# Mutational analysis of a nanobody against a bacterial VOC family protein

## The target site and the starting design

The site addressed here mixes chemistries that rarely favour the same partner. Nonpolar side chains lie beside histidines and tyrosines, and acidic and basic residues sit close to both. A binder must cover the greasy surface without burying unpaired charge, and must place its own charges opposite the right partners.

The target is a VOC family protein from bacteria; the sequence may be one domain of it.

Target sequence: MSEPYKPDGFTRVTPFLTVAGAKNLLDFLTLVFDAEVIDRTEKPDGTLSYAALRIGDGNVELAEANERFGPMNSAVHIYVPDVDQTHKRAIENGGVQIHEPMEMDYGERGSAIRDPQGNHWYIATYRRA

The binder is a nanobody, a single antibody domain that contacts its target mainly through three loops, CDR1 to CDR3. Residues are numbered sequentially along each chain.

Starting nanobody sequence: DVQLQESGGGSVQAGGSLTLSCTASGLIDDDVWMGWYRQAPGKERELIATILDDGRGGYKDSVQGRFIITRDNTGDNTKSTVTLQMNRLKPEDTAVYYCNTLDRNEETKTWGQGTRVTVSS

Predicted structure:
């Protein structure tokens, strides 16, 4: 077998979210998207300096913003088995609705939310056109 | 300061059609998502159709297949015209219809007067 160039369980591209309130975002992703923590590093003061989360067959990394690396707003498109259920969980856990689940004319049922740290999540259940 | 003007409402018998129009002016650019909402008496305002900046649309289950949302992507970047074609209208569609932006970065909205649609059985 060839020598691996990336860790098991990672795809070639991973979103890296730098936010103010990384622990809160980690909780949001766990509660809303069933994220599993696969690595985390905290500073002595409890600041979450790094975390890697697995969501289904993909990953998200996140870190607490600091003066060198300020907070950024990102947008992520995520496929889930049931957008209505996931959207409801997002709203119940501090997400702000951009639009509720709707049948999109390009073949999916999709919704949009802003998470508590300001990132946008476009949540969809794929439907055959 | 976004200014919204809805028009095209009226009274129609069940099975009929109406076309609503919305002019939104004061937009910063033309990549803003827009939507049509409606509010029936005693109910909360609900989003029923959305249109992305590239003209792709989305619909609530109750109107899918009957309503068509479109937008004019030409002209002045500070204005947007959005149209809602409503077919096979039902008494349940009776409401005041409003348009607005779905600004992904704002939590509050300023609403227009709306346009009333009455569908009699």
């Amino acid at each position: 077998m060839s020598e691996p160039y990336k860790p098991d369980g990672f795809t070639r591209v991973t979103p890296f979210l730098t936010v103010a309130g990384a622990k809160n975002l980690l909780d949001f992703l766990t509660l809303v998207f069933d994220a599993e923590v696969i690595d985390r590093t905290e500073k002595p003061d409890g600041t979450l300096s790094y975390a890697a989360l697995r969501i289904g067959d993909g990953n998200v990394e996140l870190a607490e913003a600091n003066e060198r690396f300020g907070p950024m707003n990102s947008a992520v498109h995520i496929y889930v088995p049931d957008v209505d259920q996931t959207h409801k969980r997002a709203i119940e856990n501090g997400g702000v609705q951009i639009h509720e689940p709707m049948e999109m004319d390009y073949g999916e049922r999709g919704s949009a939310i802003r998470d508590p740290q300001g990132n946008h999540w476009y949540i969809a259940t794929y439907r055959r056109a | 300061d976004v200014q919204l003007q809805e028009s095209g409402g009226g009274s129609v018998q069940a099975g009929g059609s109406l076309t609503l129009s919305c002019t939104a002016s004061g937009l910063i650019d033309d990549d803003v998502w827009m939507g049509w909402y409606r509010q029936a008496p005693g109910k909360e305002r609900e989003l029923i159709a959305t249109i992305l900046d590239d003209g792709r649309g989305g619909y609530k289950d109750s109107v899918q297949g009957r309503f068509i949302i479109t937008r004019d992507n030409t002209g002045d970047n500070t204005k947007s015209t959005v149209t809602l074609q409503m077919n096979r209208l039902k008494p349940e569609d009776t409401a005041v219809y409003y348009c607005n932006t779905l600004d992904r970065n704002e939590e509050t909205k300023t609403w227009g007067q709306g346009t009333r649609v009455t569908v009699s059985s």

All structures were modelled, and the effect of each mutation on binding was judged in silico from a model's assessment of the interface; nothing was measured.

On the target, strand residues Val96, Ile98, His99, Met102, Met104 and Tyr122 supply much of the nonpolar and aromatic surface. Glu100, Glu103 and Asp105 are acidic, while Arg109 and Arg114 are basic. In the starting model, the binder's Trp33 (CDR1) packed against His99 and Tyr122, and Thr50 (CDR2) against Met102. Framework residues Lys60 and Asp61 formed salt bridges with Glu100 and Arg109, respectively. CDR3 covered the region around Ile98, Arg114 and His120. This design was the first current lead.

## Round 1: arginine 56 to leucine, tyrosine 59 to lysine

Both mutations fell in CDR2. In the starting design, Arg56 packed against the target's Tyr106, and Tyr59 formed a backbone-to-backbone hydrogen bond with Glu103. The double mutant is expected to be a much weaker binder, so the current lead was retained. The model gave no reliable placement for the new side chains. Because Tyr59's listed contact came from its backbone, which lysine also has, the contacts do not explain the loss.

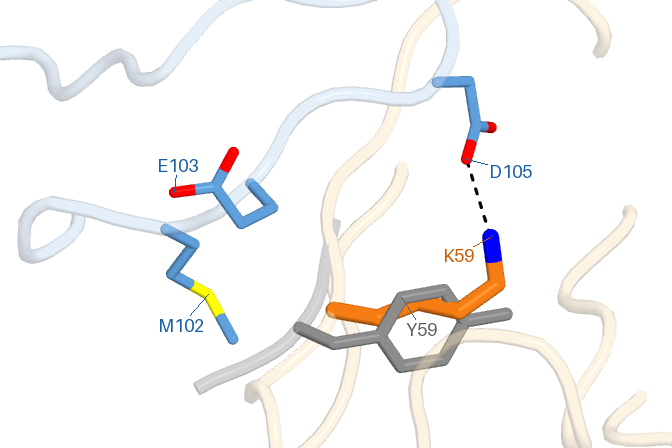
Close-up of tyrosine 59 to lysine near target residues Met102, Glu103 and Asp105, with the old side chain gray, the new one orange and the target blue. Each close-up shows one of several predicted models, with close polar atoms joined by dashes; the text follows the consensus of the predictions, so the two can differ.

## Round 2: glycine 55 to aspartate, tyrosine 59 to isoleucine, asparagine 105 to valine

Gly55 (CDR2) lay lightly against the target's Asp105, Tyr59 held its backbone bond to Glu103, and Asn105 (CDR3) hydrogen-bonded to His120. Together, the three mutations are predicted to impair binding severely, and the lead did not change. No trustworthy new contacts were available. One plausible contributor is repulsion between the binder's new aspartate and the target's Asp105, both negatively charged.

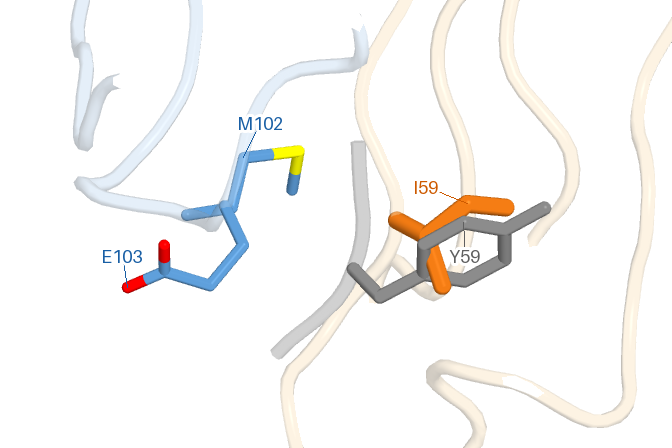
Close-up of tyrosine 59 to isoleucine, with target residues Met102 and Glu103.

## Round 3: tyrosine 59 to isoleucine, arginine 104 to tyrosine

Isoleucine was tried again at position 59, this time with a CDR3 change. Arg104 packed on the target's Ile98 and His120, hydrogen-bonded to Tyr122, and made backbone hydrogen bonds to Arg114 and His120. The variant is expected to bind far more weakly than the lead, which stayed in place. Its interface could not be modelled with confidence. Tyrosine lacks arginine's positive charge, but whether that mattered cannot be separated from the change at position 59.

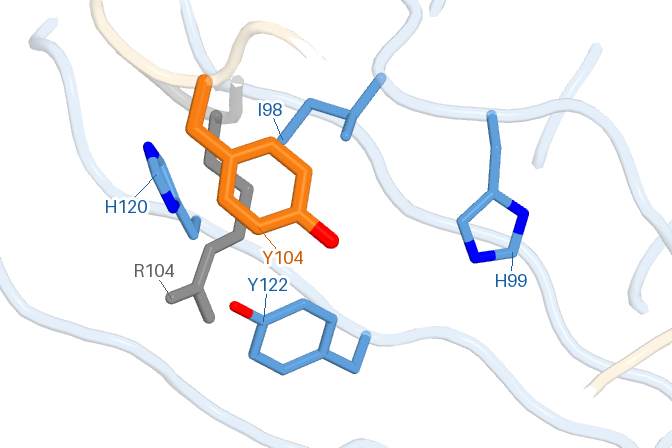
Close-up of arginine 104 to tyrosine, with target residues Ile98, His99, His120 and Tyr122.

## Round 4: tyrosine 59 to methionine, leucine 102 to glutamine, glutamate 107 to glutamine

Beyond Tyr59 and its backbone bond to Glu103, this round altered two CDR3 residues: Leu102, which packed on the target's His99, and Glu107, which formed a salt bridge with Arg114. A large loss of binding is predicted for the triple mutant, and the current lead was kept. The new contacts were unresolved. Glutamine is uncharged, so it could not have preserved the salt bridge at position 107, a possible part of the loss.

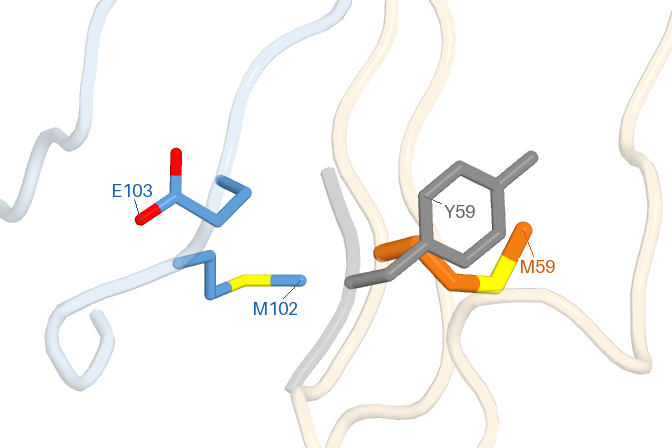
Close-up of tyrosine 59 to methionine, with target residues Met102 and Glu103.

## Round 5: tryptophan 33 to tyrosine, asparagine 105 to leucine

Trp33, in CDR1, packed on the target's His99 and Tyr122; Asn105, in CDR3, hydrogen-bonded to His120. With both replaced, the nanobody is expected to be a much weaker binder. The lead was unchanged, and the model offered no dependable view of the altered contacts. Leucine's nonpolar side chain cannot form a hydrogen bond, which may have cost the link to His120, although the effect of tyrosine 33 was not isolated.

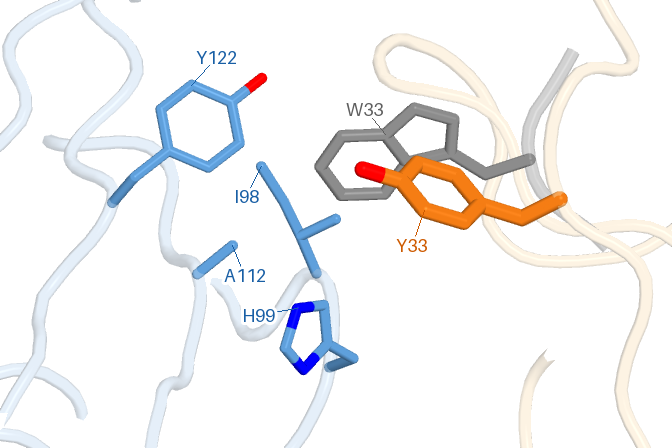
Close-up of tryptophan 33 to tyrosine, with target residues Ile98, His99, Ala112 and Tyr122.

## Round 6: leucine 52 to alanine, arginine 104 to glutamate

Leu52 (CDR2) made only slight contact with the target's Tyr106, whereas Arg104 (CDR3) packed on Ile98 and His120 and hydrogen-bonded to Tyr122, with further backbone bonds to Arg114 and His120. The pair is predicted to impair binding, clearly though less drastically than the variants above. The lead was retained. No firm pose emerged. Glutamate reverses the charge at position 104, which may have disturbed arginine's contacts.

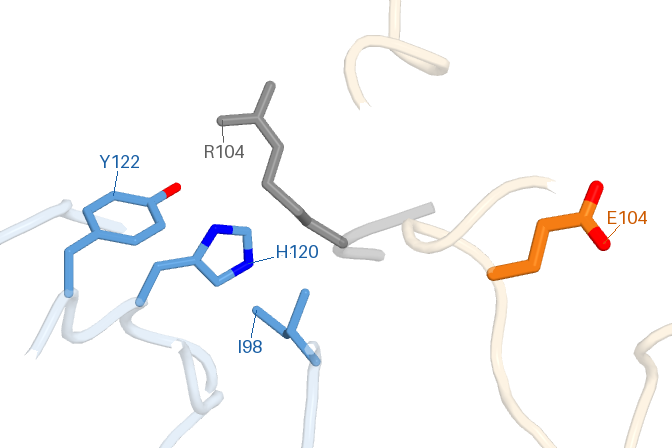
Close-up of arginine 104 to glutamate, laid onto the earlier design's pose, with target residues Ile98, His120 and Tyr122.

## Round 7: threonine 50 to glutamate, glycine 55 to glutamate, glutamate 106 to asparagine

Thr50 (CDR2) packed on the target's Met102. Gly55 and Glu106, in CDR2 and CDR3, made only light contact with Asp105 and Arg114, respectively. The combination is expected to be a far weaker binder, leaving the lead as it was. The new arrangement was too uncertain to read. Glutamate 50 would bring a charge to the nonpolar side chain of Met102, a poor match that may have contributed.

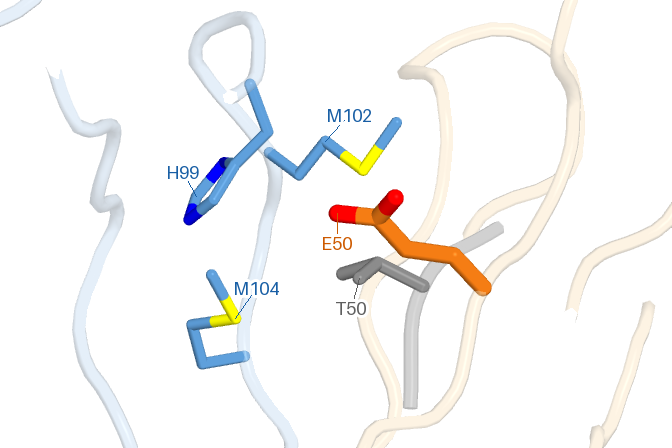
Close-up of threonine 50 to glutamate, with target residues His99, Met102 and Met104.

## Round 8: tryptophan 33 to methionine, tyrosine 59 to lysine

This variant replaced Trp33, which packed on the target's His99 and Tyr122, and again put lysine in place of Tyr59, whose backbone bonded to Glu103. Binding is predicted to be severely impaired, and the current lead stood. The model could not settle the new contacts. With both positions altered, neither mutation can be singled out as the cause.

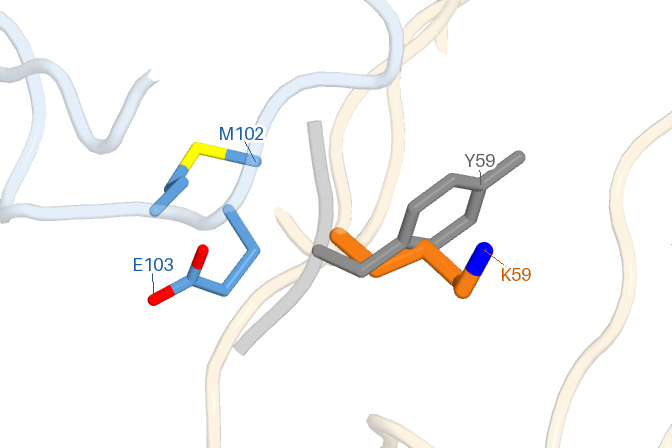
Close-up of tyrosine 59 to lysine, with target residues Met102 and Glu103.

## Round 9: arginine 56 to lysine, arginine 104 to glutamine

Arg56 packed on the target's Tyr106. Arg104 packed on Ile98 and His120, bonded to Tyr122, and used its backbone to reach Arg114 and His120. Substituting both is expected to give a much weaker binder, so the lead was not replaced. No secure new contacts were found. Lysine kept the positive charge at position 56 but glutamine did not keep it at 104; that difference alone does not explain the result.

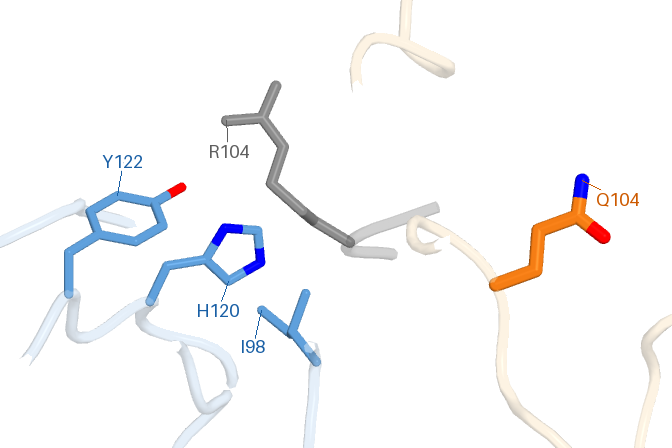
Close-up of arginine 104 to glutamine, laid onto the earlier design's pose, with target residues Ile98, His120 and Tyr122.

## Round 10: glycine 58 to tyrosine, arginine 104 to tyrosine

Gly58, in CDR2, lay lightly against the target's Met102, Glu103 and Met104, while Arg104 made the CDR3 contacts described above. The double mutant is predicted to bind far less well, and the lead carried over. Its pose was not reliable. Tyrosine is much larger than glycine and may have crowded this close-fitting part of CDR2.

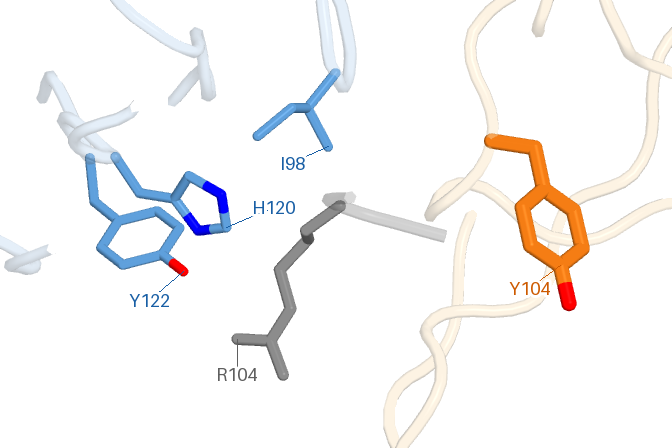
Close-up of arginine 104 to tyrosine, laid onto the earlier design's pose, with target residues Ile98, His120 and Tyr122.

## Round 11: arginine 56 to leucine, tyrosine 59 to leucine

Here leucine replaced both Arg56, which packed on the target's Tyr106, and Tyr59, whose backbone bonded to Glu103. A much weaker binder is expected, and the current lead remained. The new side chains had no dependable placement. Leucine could in principle pack on Tyr106 and keep a backbone bond, so the recorded contacts leave the size of the loss unexplained.

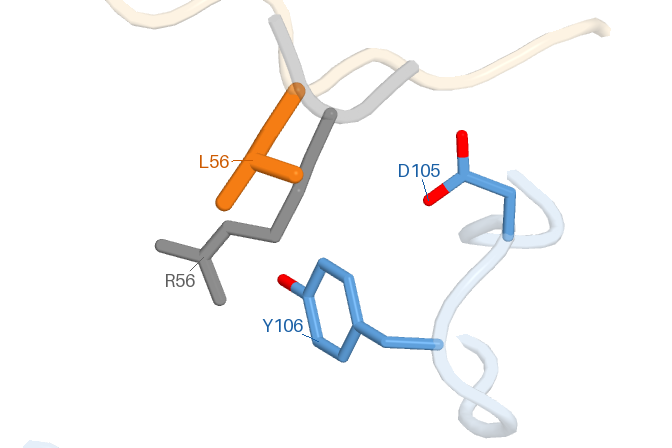
Close-up of arginine 56 to leucine, laid onto the earlier design's pose, with target residues Asp105 and Tyr106.

## Round 12: tyrosine 59 to tryptophan, arginine 104 to phenylalanine

Tyr59 kept its backbone bond to the target's Glu103 in the lead, and Arg104 combined packing on Ile98 and His120 with hydrogen bonds to Tyr122, Arg114 and His120. Replacing both with large aromatics is predicted to impair binding greatly. The lead was kept, and the new contacts stayed unclear. Phenylalanine's side chain cannot hydrogen-bond as arginine's can, which may have cost the link to Tyr122.

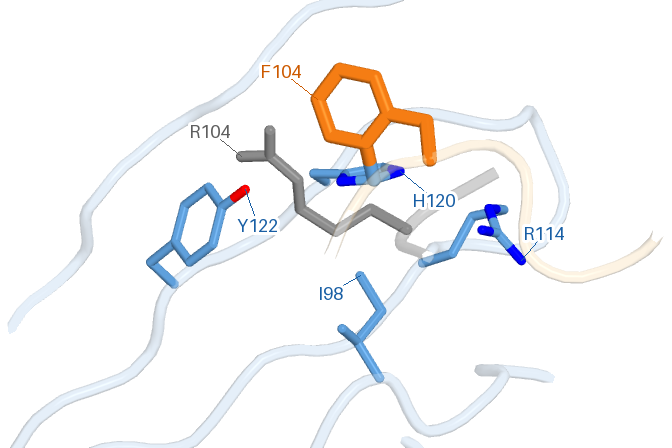
Close-up of arginine 104 to phenylalanine, with target residues Ile98, Arg114, His120 and Tyr122.

## Round 13: arginine 56 to valine, tyrosine 59 to alanine

Both CDR2 side chains were shortened: Arg56, which packed on the target's Tyr106, and Tyr59, which bonded to Glu103 through its backbone. The result is expected to be a far weaker binder, and the lead persisted. No new contact could be assigned with confidence. Valine offers less surface than arginine, so weaker packing on Tyr106 is one possible factor.

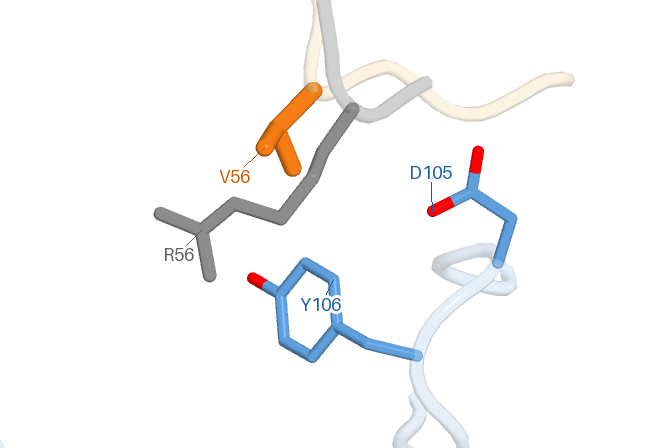
Close-up of arginine 56 to valine, laid onto the earlier design's pose, with target residues Asp105 and Tyr106.

## Round 14: glycine 58 to arginine, tyrosine 59 to arginine, arginine 104 to glutamine

Gly58 touched the target's Met102, Glu103 and Met104 lightly, Tyr59 made its backbone bond to Glu103, and Arg104 anchored part of CDR3 near Ile98, His120 and Tyr122. The triple mutant is predicted to be a much poorer binder, so the lead was untouched. The model reached no firm arrangement. Arginine's bulk in place of glycine 58 may have caused crowding, even with acidic Glu103 nearby.

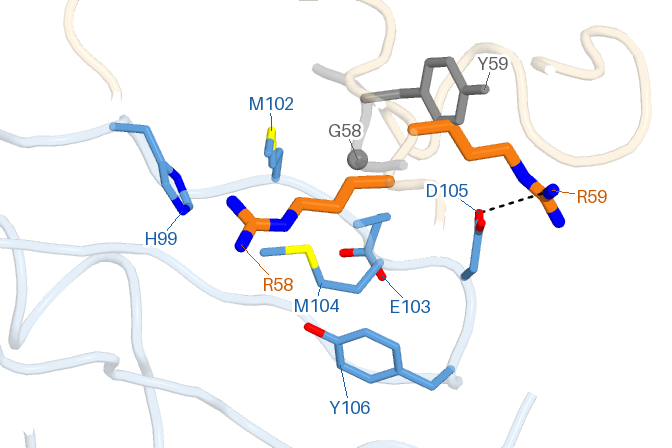
Close-up of glycine 58 to arginine and tyrosine 59 to arginine, with target residues His99, Met102, Glu103, Met104, Asp105 and Tyr106.

## Round 15: leucine 52 to tyrosine, glycine 57 to alanine, glutamate 107 to leucine

Leu52 barely met the target's Tyr106, Gly57 made backbone hydrogen bonds to Asp105, and Glu107 held a salt bridge with Arg114. Together, these mutations are predicted to improve binding, and the variant became the current lead. Tyrosine 52 hydrogen-bonded to His99 and packed on Met104, alanine 57 kept the backbone bonds, and leucine 107 packed on Val96, Ile98 and Arg114. Elsewhere, Leu47 and Leu102 lost their packing on His99, and Arg104 lost its backbone bond to His120. Nonpolar leucine probably suited Val96 and Ile98 better than charged glutamate, though the three effects were not separated.

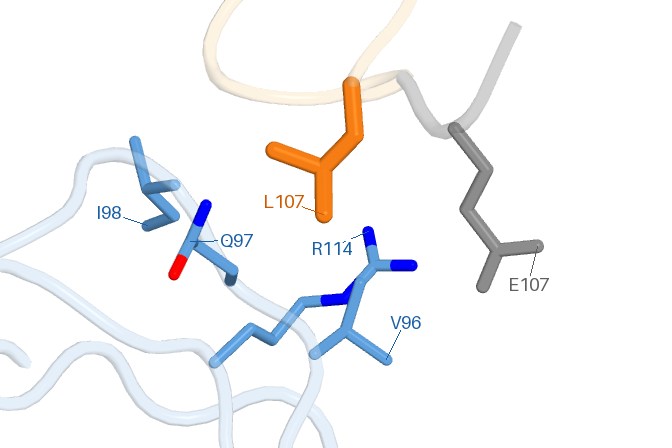
Close-up of glutamate 107 to leucine, with target residues Val96, Gln97, Ile98 and Arg114.

## Round 16: tryptophan 33 to leucine, arginine 104 to leucine

In the new lead, Trp33 packed on the target's Ile98, His99, Ala112 and Tyr122, while Arg104 retained only light contact with His120 and Tyr122. The double mutant is expected to be a stronger binder still, and it took over as the current lead. Leucine 33 packed on His99 alone, and leucine 104 lay lightly against Ile98 and His120. Tyr52 gained packing on Tyr122 but lost Met104. The contacts do not plainly account for the gain; removing a poorly partnered charge at position 104 may have helped.

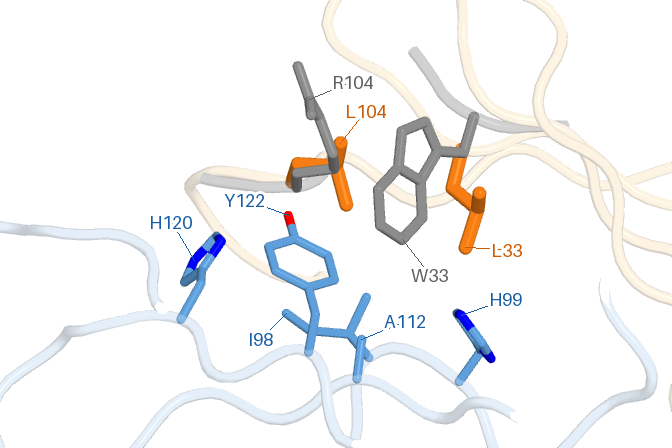
Close-up of tryptophan 33 to leucine and arginine 104 to leucine, with target residues Ile98, His99, Ala112, His120 and Tyr122.

## Round 17: leucine 33 to valine, leucine 104 to tyrosine, asparagine 105 to phenylalanine

Leu33 packed on the target's His99, Leu104 lightly touched Ile98 and His120, and Asn105 now made a backbone hydrogen bond to Arg114. Changing all three is predicted to impair binding badly, and the lead from round 16 was retained. Tyrosine 104 packed on Ile98 and His120, and phenylalanine 105 kept the backbone bond while adding packing on His120. Valine 33, however, only grazed Ile98, and Leu107 lost its packing there. Valine's smaller size may explain the lost contact with His99, but not necessarily the whole decline.

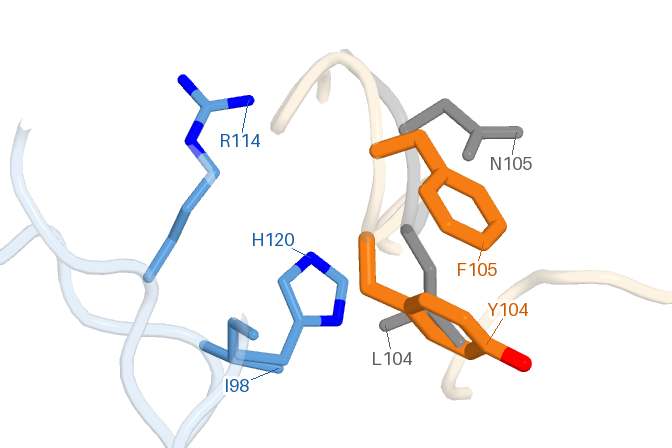
Close-up of leucine 104 to tyrosine and asparagine 105 to phenylalanine, with target residues Ile98, Arg114 and His120.

## Round 18: arginine 56 to proline, leucine 107 to glutamate

Arg56 packed on the target's Tyr106, and Leu107 on Val96, Ile98 and Arg114. This pair is expected to yield a much weaker binder, and the lead was again retained. Proline 56 still packed on Tyr106. Glutamate 107 packed on Arg114 and formed a salt bridge with it, but gave up Val96 and Ile98. A charged side chain is a poor substitute for nonpolar packing there, a likely contributor, although proline's share is unknown.

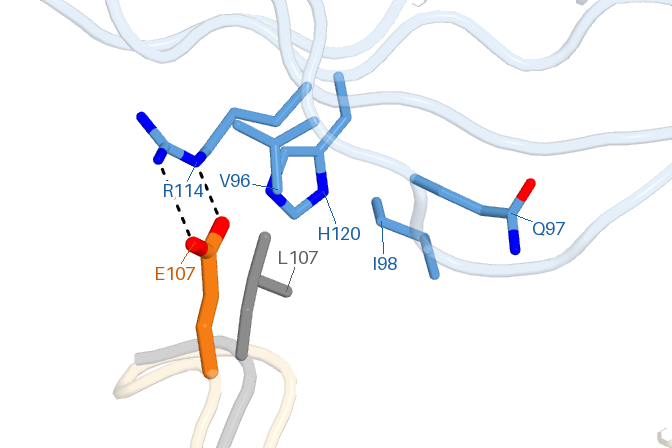
Close-up of leucine 107 to glutamate, with target residues Val96, Gln97, Ile98, Arg114 and His120.

## The overall best design

The best design was the round 16 variant, which combined leucine 33, tyrosine 52, alanine 57, leucine 104 and leucine 107. It is predicted to be a much stronger binder than the starting nanobody.

Final nanobody sequence: DVQLQESGGGSVQAGGSLTLSCTASGLIDDDVLMGWYRQAPGKERELIATIYDDGRAGYKDSVQGRFIITRDNTGDNTKSTVTLQMNRLKPEDTAVYYCNTLDLNELTKTWGQGTRVTVSS

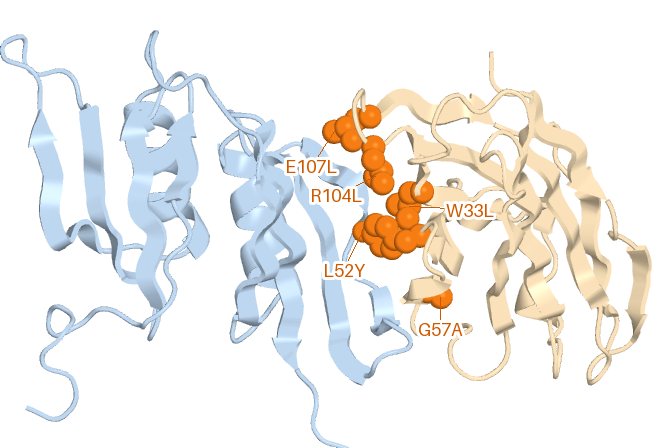
The whole final complex, with the target pale blue, the binder pale orange, and the side chains that differ from the start shown as orange spheres.

## What this target favours in a binder

The predictions favour a nonpolar side chain at position 107, facing Val96 and Ile98. Leucine there featured in an improvement, while glutamine and a return to glutamate appeared in much weaker variants. The salt bridge to Arg114 therefore seems less valuable than nonpolar cover, although every test included other mutations.

In CDR2, tyrosine 52 is favoured for its contacts with His99 and Tyr122, and alanine is tolerated at 57, where the backbone bonds to Asp105 persist. Arg56 and Tyr59 are best left alone: every variant that changed either was predicted to be much weaker, for reasons the contacts do not settle. Bulk at Gly58, and acidic residues at position 50 near Met102 or 55 near Asp105, also look unwise.

Leucine is favoured at 33 and 104, but only as a pair and only after the round 15 changes. Tyrosine, methionine and valine at 33 all occurred in weaker combinations, as did every other replacement tried at 104. Asn105 is best kept, since valine, leucine and phenylalanine there all accompanied large predicted losses. Finally, the framework pairings of Lys60 with Glu100 and Asp61 with Arg109 persisted in the final model and are sensible to preserve, though neither was tested by mutation.